Fitting a helical minibinder to a SufE family protein

An oily side chain can gain by leaving water, while a charged one pays a price unless it finds a partner. This site on a SufE family protein from a Flavobacteriales bacterium presents both kinds, so a binder has to cover aromatic and aliphatic groups while accommodating their polar neighbours.

The target sequence: MTANKTIAQAQQEVVDEFALFSDWQDRYEHLIELGKDLPLIAPEKKTEENIVRGCQSRVWLNAEQKNGLVHFTADSDAMITKGLIALLVRVLNDRTPQEILETPLTFIDTIGLREHLSPNRSNGLSAMMDQMKRYALAYSGGGGGPPPPRPPPPPPAPPPPPPPQS

The starting binder, 83 residues long: NKHFSKKEVRDIIRDFLDEYFNIIDALIAKKPEDWAGELEKLRALIRRLENVIRENRARFTPKDLALLEKALRMFKEALREFQ

The two are predicted to dock like this:
């Protein structure tokens, strides 16, 4: 086992990193850079069954349980969404199912992430979080059983307001 | 006389950045011979941000204006890189 950092500590690291940037344009660029470090899902696992429902951009998410820890891999065809799942994976990867289920992801509110995402991206973030918790729930019986059935997709997000016109 | 609120400026920048990254994702997904439509969307986005800045300059604080101009520079750099 190489996990020597709690979910709470991993969240605080993210808070500290994002605090280094003076505006959200720089934070978006950091988010995109984090996407480059994402543990990539194997190409053969980029299947319809592994698509996260409720994201407008395409997100694949896979989980395995190894030595009692949940290991996530993922990918996305949109750079901001790829950064979002990379951020979630960084905090939640290689944790016990119980740790994942019990620990609130307060860093999201602390860095103001939802306020700076369009409604579609914010809904996608919630869908990705929910799916990771469903994997953790499936593994919380200690057996590595099959993942739970996927939920129905959420309703479509309302369209964003148009940008200001000249 | 009245400046945009902090929330209003945040929403303006957020909406421009959202559209920008959608355009960049589409450019990266396409071969260069298929970029023309997305590049025209990027040029239109640049013009719209220039118009917002020009028509509302007195309503932005200097700090908020610097944020909008930073976004504008980012969009123009991308246009140069994809042409």
């Amino acid at each position: 086992m190489t996990a020597n950092k709690t979910i709470a500590q991993a969240q605080q690291e993210v808070v500290d990193e994002f605090a280094l940037f003076s505006d959200w344009q720089d934070r978006y660029e950091h988010l995109i850079e984090l996407g480059k470090d994402l543990p990539l899902i194997a190409p053969e696992k980029k299947t319809e069954e592994n698509i996260v429902r409720g994201c407008q951009s395409r997100v694949w998410l896979n989980a395995e349980q190894k030595n009692g820890l949940v290991h996530f891999t993922a990918d996305s065809d949109a750079m901001i969404t790829k950064g979002l799942i990379a951020l979630l994976v960084r905090v939640l990867n290689d944790r016990t199912p119980q740790e994942i289920l019990e620990t609130p992801l307060t860093f999201i509110d602390t860095i103001g992430l939802r306020e700076h995402l369009s409604p579609n991206r914010s809904n996608g973030l919630s869908a990705m979080m929910d799916q990771m918790k469903r994997y953790a729930l499936a593994y919380s019986g200690g057996g590595g059983g099959p993942p739970p059935p996927r939920p129905p997709p959420p309703p479509p997000a309302p369209p964003p307001p148009p940008p200001p016109q000249s | 006389n009245k400046h945009f609120s902090k929330k209003e400026v945040r929403d303006i920048i957020r909406d421009f950045l959202d559209e920008y990254f959608n355009i960049i994702d589409a450019l990266i997904a396409k071969k260069p011979e298929d970029w023309a439509g997305e590049l025209e969307k990027l040029r239109a986005l640049i013009r719209r941000l220039e118009n917002v800045i020009r028509e509302n300059r007195a309503r932005f604080t200097p700090k908020d204006l610097a944020l909008l101009e930073k976004a504008l520079r980012m969009f123009k750099e991308a246009l140069r890189e994809f042409q």

All structures and binding changes here come from computer prediction, not experiment. Each mutant is compared with the template, the best design so far. At the outset, the binder meets the target mainly through its first and third helices.

What does N1S/L17F do to the starting design?

Prediction: The predicted effect is positive, and this mutant becomes the template. Binder Phe17 rests against target Gln25 and Tyr28, as leucine did, and its broad ring may cover them better. Position 1 makes no lasting target contact with either residue, though the two mutations are not tested apart. Elsewhere, binder Met74 gains contact with target Glu29, and binder Asn51 lets go of target Ser166.

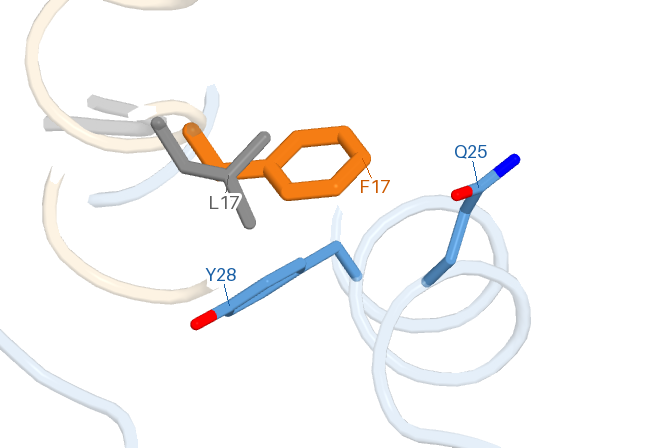
L17F beside target Gln25 and Tyr28, with the old side chain in gray, the new one in orange and target residues in blue. Here and below, any dashes link polar atoms that lie close in one sampled model; the text counts only contacts that most of the models share.

How does F17M/I24V/M74L fare?

Prediction: It is a much poorer predicted binder, with no reliable placement on the target. In the template, binder Phe17 meets target Gln25 and Tyr28, binder Ile24 meets target Met79, and binder Met74 meets target Gln25 and Glu29. All stay hydrophobic but change shape, so oiliness alone appears insufficient.

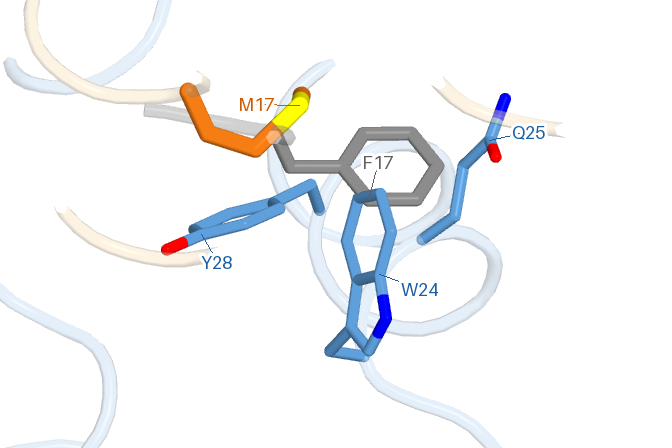
F17M with target Trp24, Gln25 and Tyr28.

What about R10Q/F17R/N22L?

Prediction: Predicted affinity decreases steeply, and the bound arrangement becomes uncertain. Binder Arg10 loses the charge that pairs with target Glu115, and leucine cannot reproduce binder Asn22's hydrogen bond to target Arg121. A charge also replaces the ring at binder position 17. This mutant cannot separate their effects.

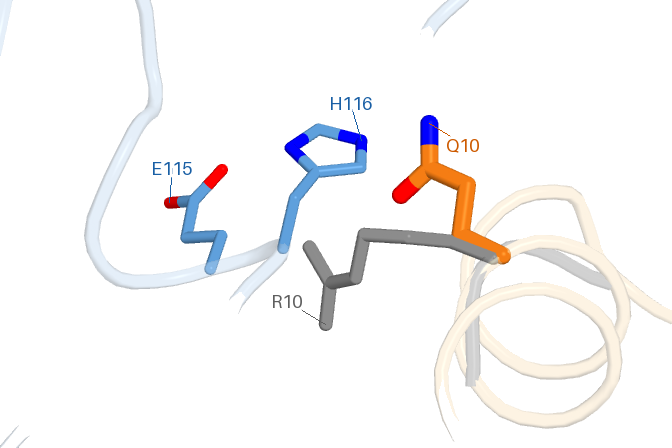
R10Q near target Glu115 and His116, overlaid on the template's pose.

What happens with R10G/K70Y?

Prediction: The predicted effect is strongly negative, leaving no trustworthy pose. Glycine removes the binder side chain lying against target Glu115 and His116, and tends to loosen helices. Tyrosine lacks the positive charge that lets binder Lys70 form salt bridges with target Asp23 and Asp26. Either could contribute.

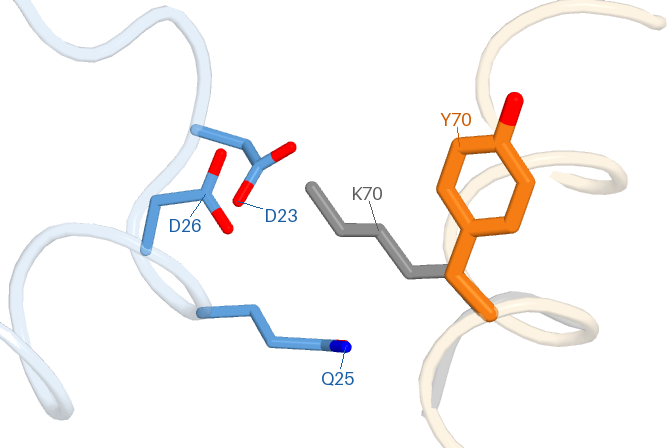
K70Y near target Asp23, Gln25 and Asp26, superimposed on the template's pose.

How does the template respond to L67Y/A71V?

Prediction: Its predicted affinity decreases sharply, and no convincing complex emerges. In the template's third helix, Leu67 touches target Asp23, and Ala71 hydrogen bonds through its backbone to target Gln25. Both replacements are bulkier and may obstruct this close approach.

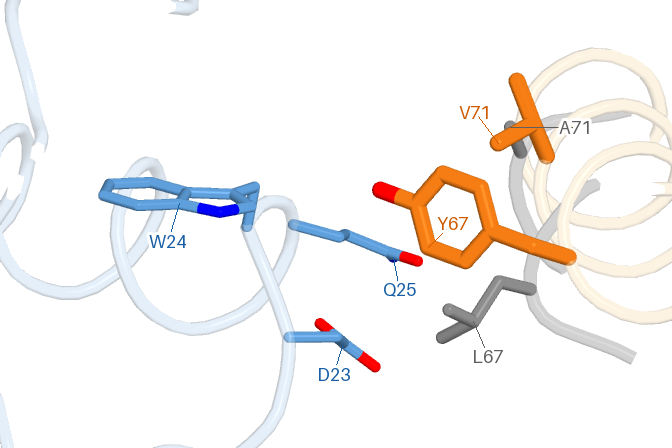
L67Y and A71V with target Asp23, Trp24 and Gln25.

And L67I/K70E?

Prediction: This is a far poorer predicted binder, without a dependable pose. Glutamate at binder position 70 would face target Asp23 and Asp26, turning attraction into repulsion. That is a plausible cause, although isoleucine also reshapes binder position 67 next to target Asp23.

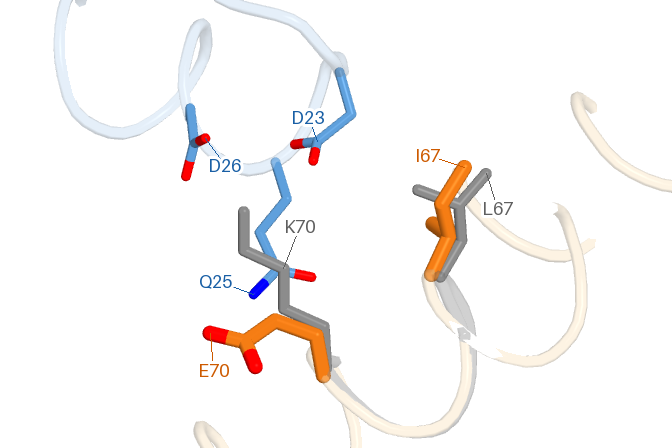
K70E and L67I near target Asp23, Gln25 and Asp26, placed on the template's pose.

What does F17R do alone?

Prediction: Predicted affinity decreases greatly. Binder Arg17 still reaches target Tyr28, but touches target Trp24 in place of Gln25, and binder Met74 loses target Glu29. Arginine forms no salt bridge here, suggesting that this spot prefers a neutral ring to an unpaired charge.

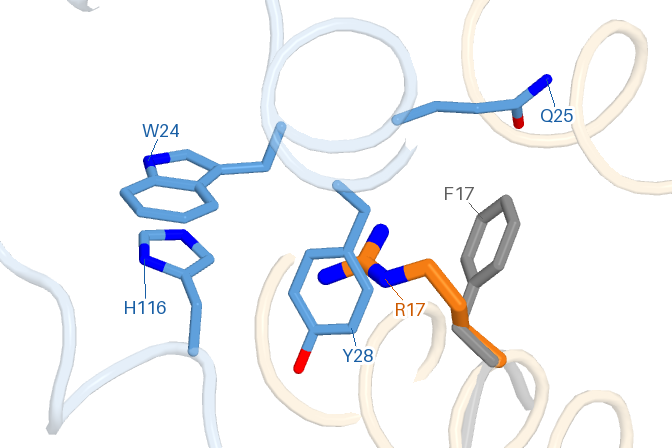
F17R among target Trp24, Gln25, Tyr28 and His116.

What is the effect of F21I?

Prediction: The predicted effect is heavily negative, and the binder's placement becomes doubtful. Binder Phe21 sits against a hydrophobic cluster of target Tyr28, Ile32, Met79 and Ile80. The shorter, branched isoleucine probably cannot span that surface. As the only mutation, it accounts for the decline.

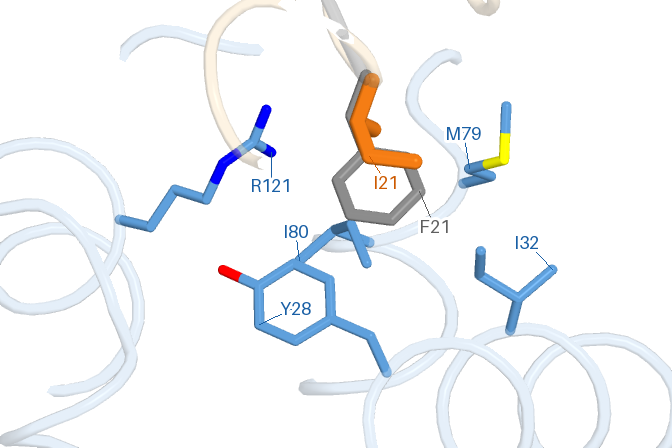
F21I with target Tyr28, Ile32, Met79, Ile80 and Arg121.

Where does R14K/D25Y/M74L lead?

Prediction: It gives a much poorer predicted binder with no clear pose. In the template, binder Arg14 lies along target His116 and Leu117, while binder Asp25 touches target Ala78 and hydrogen bonds to the backbone of target Met79. Tyrosine may be too large to keep that bond, but the changes at binder positions 14 and 74 could matter too.

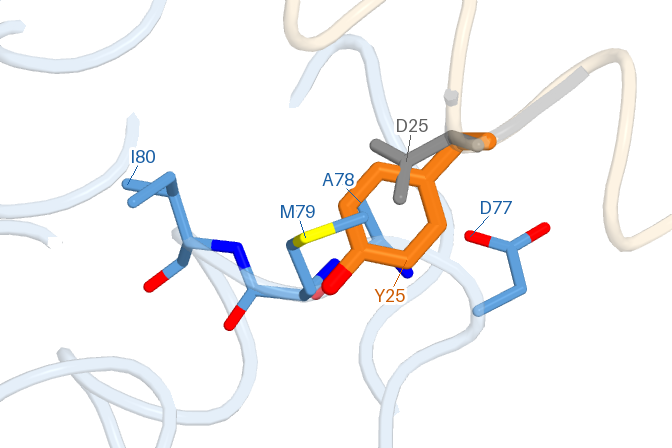
D25Y near target Asp77, Ala78, Met79 and Ile80, shown on the template's pose.

What comes of Y20L/A44E/E69K?

Prediction: Predicted affinity increases, making this the new template. None of these binder positions holds a steady target contact, before or after. Target Gln25 now hydrogen bonds to the backbone of binder Leu67 instead of Ala71, and loses its packing with binder Lys70. The contacts do not explain the gain, which might reflect how the binder's helices settle together.

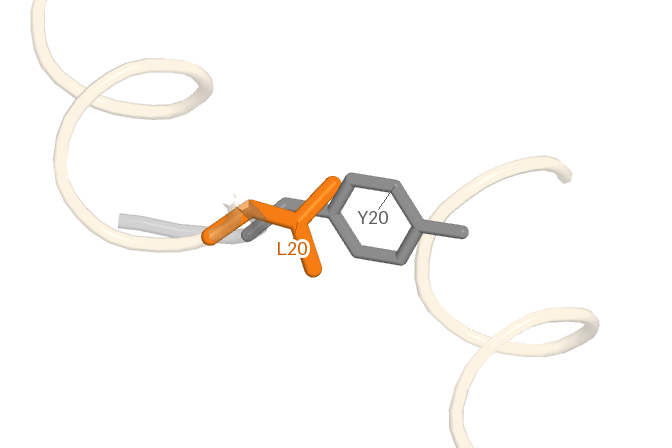
Y20L, with no target residue near enough to draw.

How does I13H compare?

Prediction: It is a better predicted binder and takes over as template. Binder Ile13 only grazes target Gln25, whereas histidine nestles against both target Trp24 and Gln25. A flat, polar ring plausibly suits this pairing of an aromatic group and an amide. Binder Arg14 also gains a hydrogen bond to the backbone of target Glu115. Target Gln25 regains its packing with binder Lys70, and its hydrogen bond returns from binder Leu67 to Ala71.

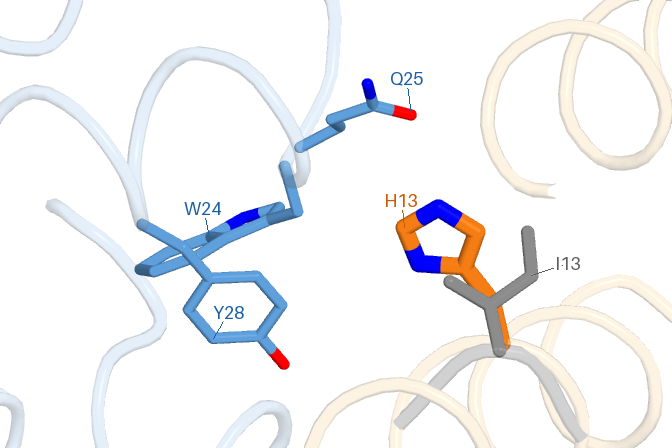
I13H beside target Trp24, Gln25 and Tyr28.

What follows from R10N/A71T/M74H?

Prediction: A large decrease in predicted affinity. Binder Asn10 adds a hydrogen bond to target His116 but loses target Glu115. Binder Thr71 lacks alanine's backbone bond to target Gln25, and binder His74 keeps target Gln25 but not Glu29. Binder His13 also loses its contacts, and binder Arg14 its bond to the target backbone. The new hydrogen bond apparently cannot offset these losses.

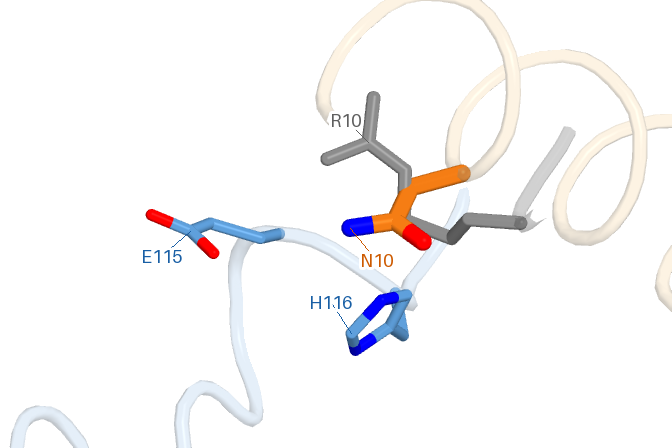
R10N with target Glu115 and His116.

What about R10Q/I24V?

Prediction: Predicted affinity is essentially unchanged, so the template stays. Binder Gln10 only brushes target Glu115 and His116, where arginine packs firmly, and binder Val24 keeps the contact with target Met79. Both positions seem to have some latitude, which suggests that the earlier mutants containing R10Q or I24V suffer mainly from their other mutations.

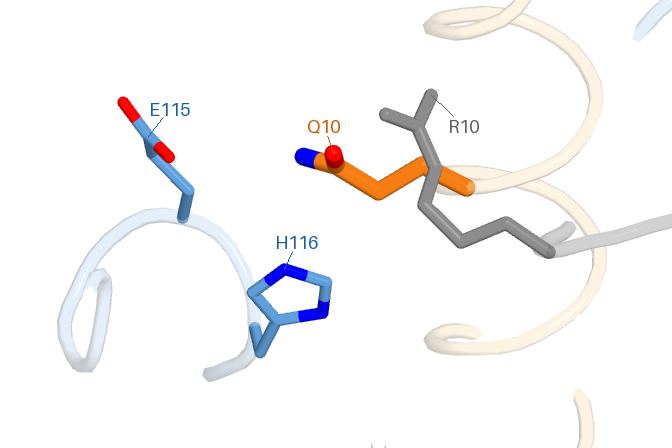
R10Q alongside target Glu115 and His116.

How does H13K/F17L perform?

Prediction: The predicted effect is strongly negative. Binder Lys13 forms a salt bridge with target Asp23 but abandons target Trp24 and Gln25. Binder Leu17 keeps phenylalanine's partners, target Gln25 and Tyr28, while binder Arg14 loses its bond to the target backbone. An exposed salt bridge seems poor compensation for giving up these rings.

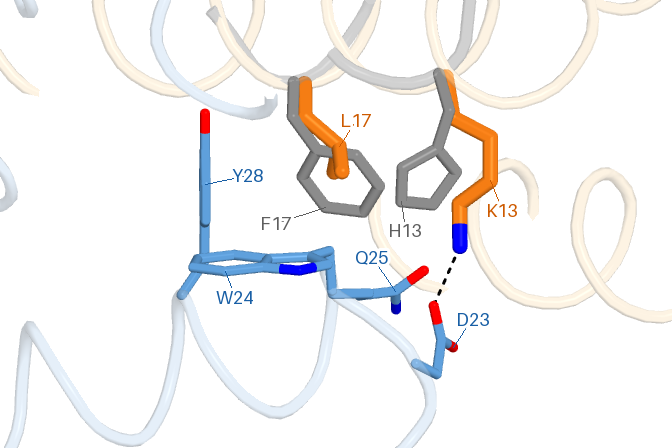
H13K and F17L with target Asp23, Trp24, Gln25 and Tyr28.

What does L67H/K70N change?

Prediction: The mutant is a far poorer predicted binder. Binder His67 touches target Asp23 just as leucine does, but the shorter, neutral Asn70 hardly reaches target Asp23 and Gln25, and the salt bridges disappear. This again points to a positive charge at binder position 70, although no mutant changes it alone.

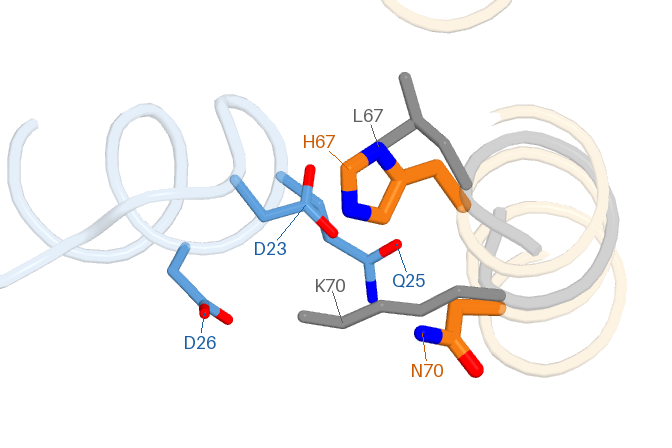
K70N and L67H with target Asp23, Gln25 and Asp26.

What happens with D18I/A71E?

Prediction: Predicted affinity decreases markedly, and the pose is unresolved. Binder Asp18 hydrogen bonds to target Ser118 and forms a salt bridge with target Arg121, which isoleucine's side chain cannot do. Glutamate at binder position 71 adds bulk and charge beside target Gln25, near an already acidic patch. Both are plausible liabilities.

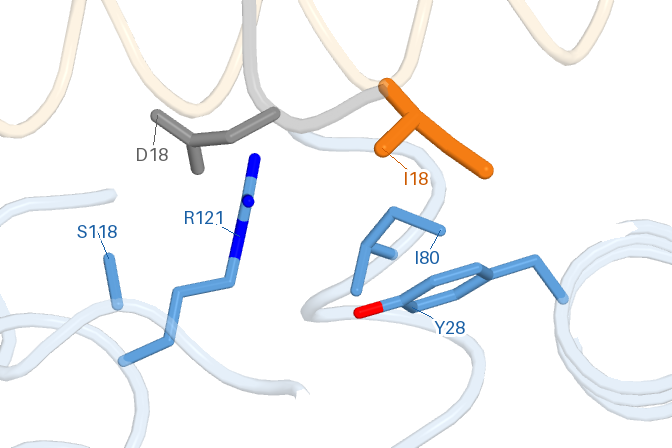
D18I with target Tyr28, Ile80, Ser118 and Arg121.

The best design is the I13H mutant, which carries N1S/I13H/L17F/Y20L/A44E/E69K relative to the start. It is a far better predicted binder than the starting design, with a confidently modelled interface.

Its sequence: SKHFSKKEVRDIHRDFFDELFNIIDALIAKKPEDWAGELEKLRELIRRLENVIRENRARFTPKDLALLKKALRMFKEALREFQ

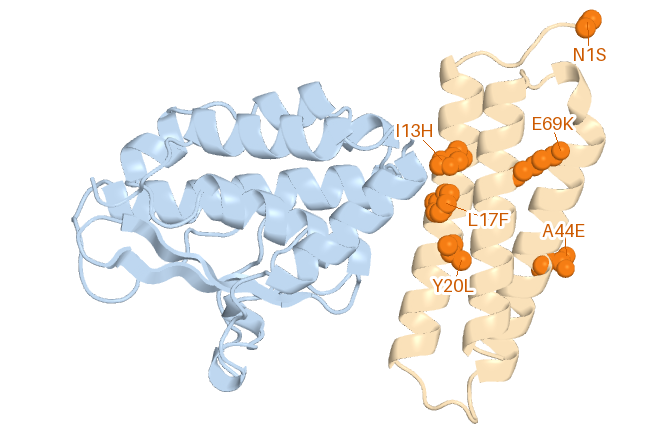
The final complex, with the target in pale blue, the binder in pale orange and side chains that differ from the start as orange spheres.

The predictions favor a row of rings on the binder's first helix: His13 against target Trp24 and Gln25, Phe17 against target Gln25 and Tyr28, and Phe21 on the target's hydrophobic cluster. Each is supported by a single mutation. Binder positions 10 and 24 appear more forgiving, accepting glutamine and valine together.

With less certainty, since these positions change only in combination, the predictions favor keeping the surrounding polar matches. Binder Lys70 pairs with target Asp23 and Asp26, binder Asp18 with target Ser118 and Arg121, and binder Arg14 and Asp25 bond to the target backbone. A small Ala71 and a flexible Met74 in the binder seem to suit target Gln25. The predictions argue against replacing the rings with aliphatic or charged side chains, crowding the third helix's contact face, or removing the positive charge opposite the target's aspartates.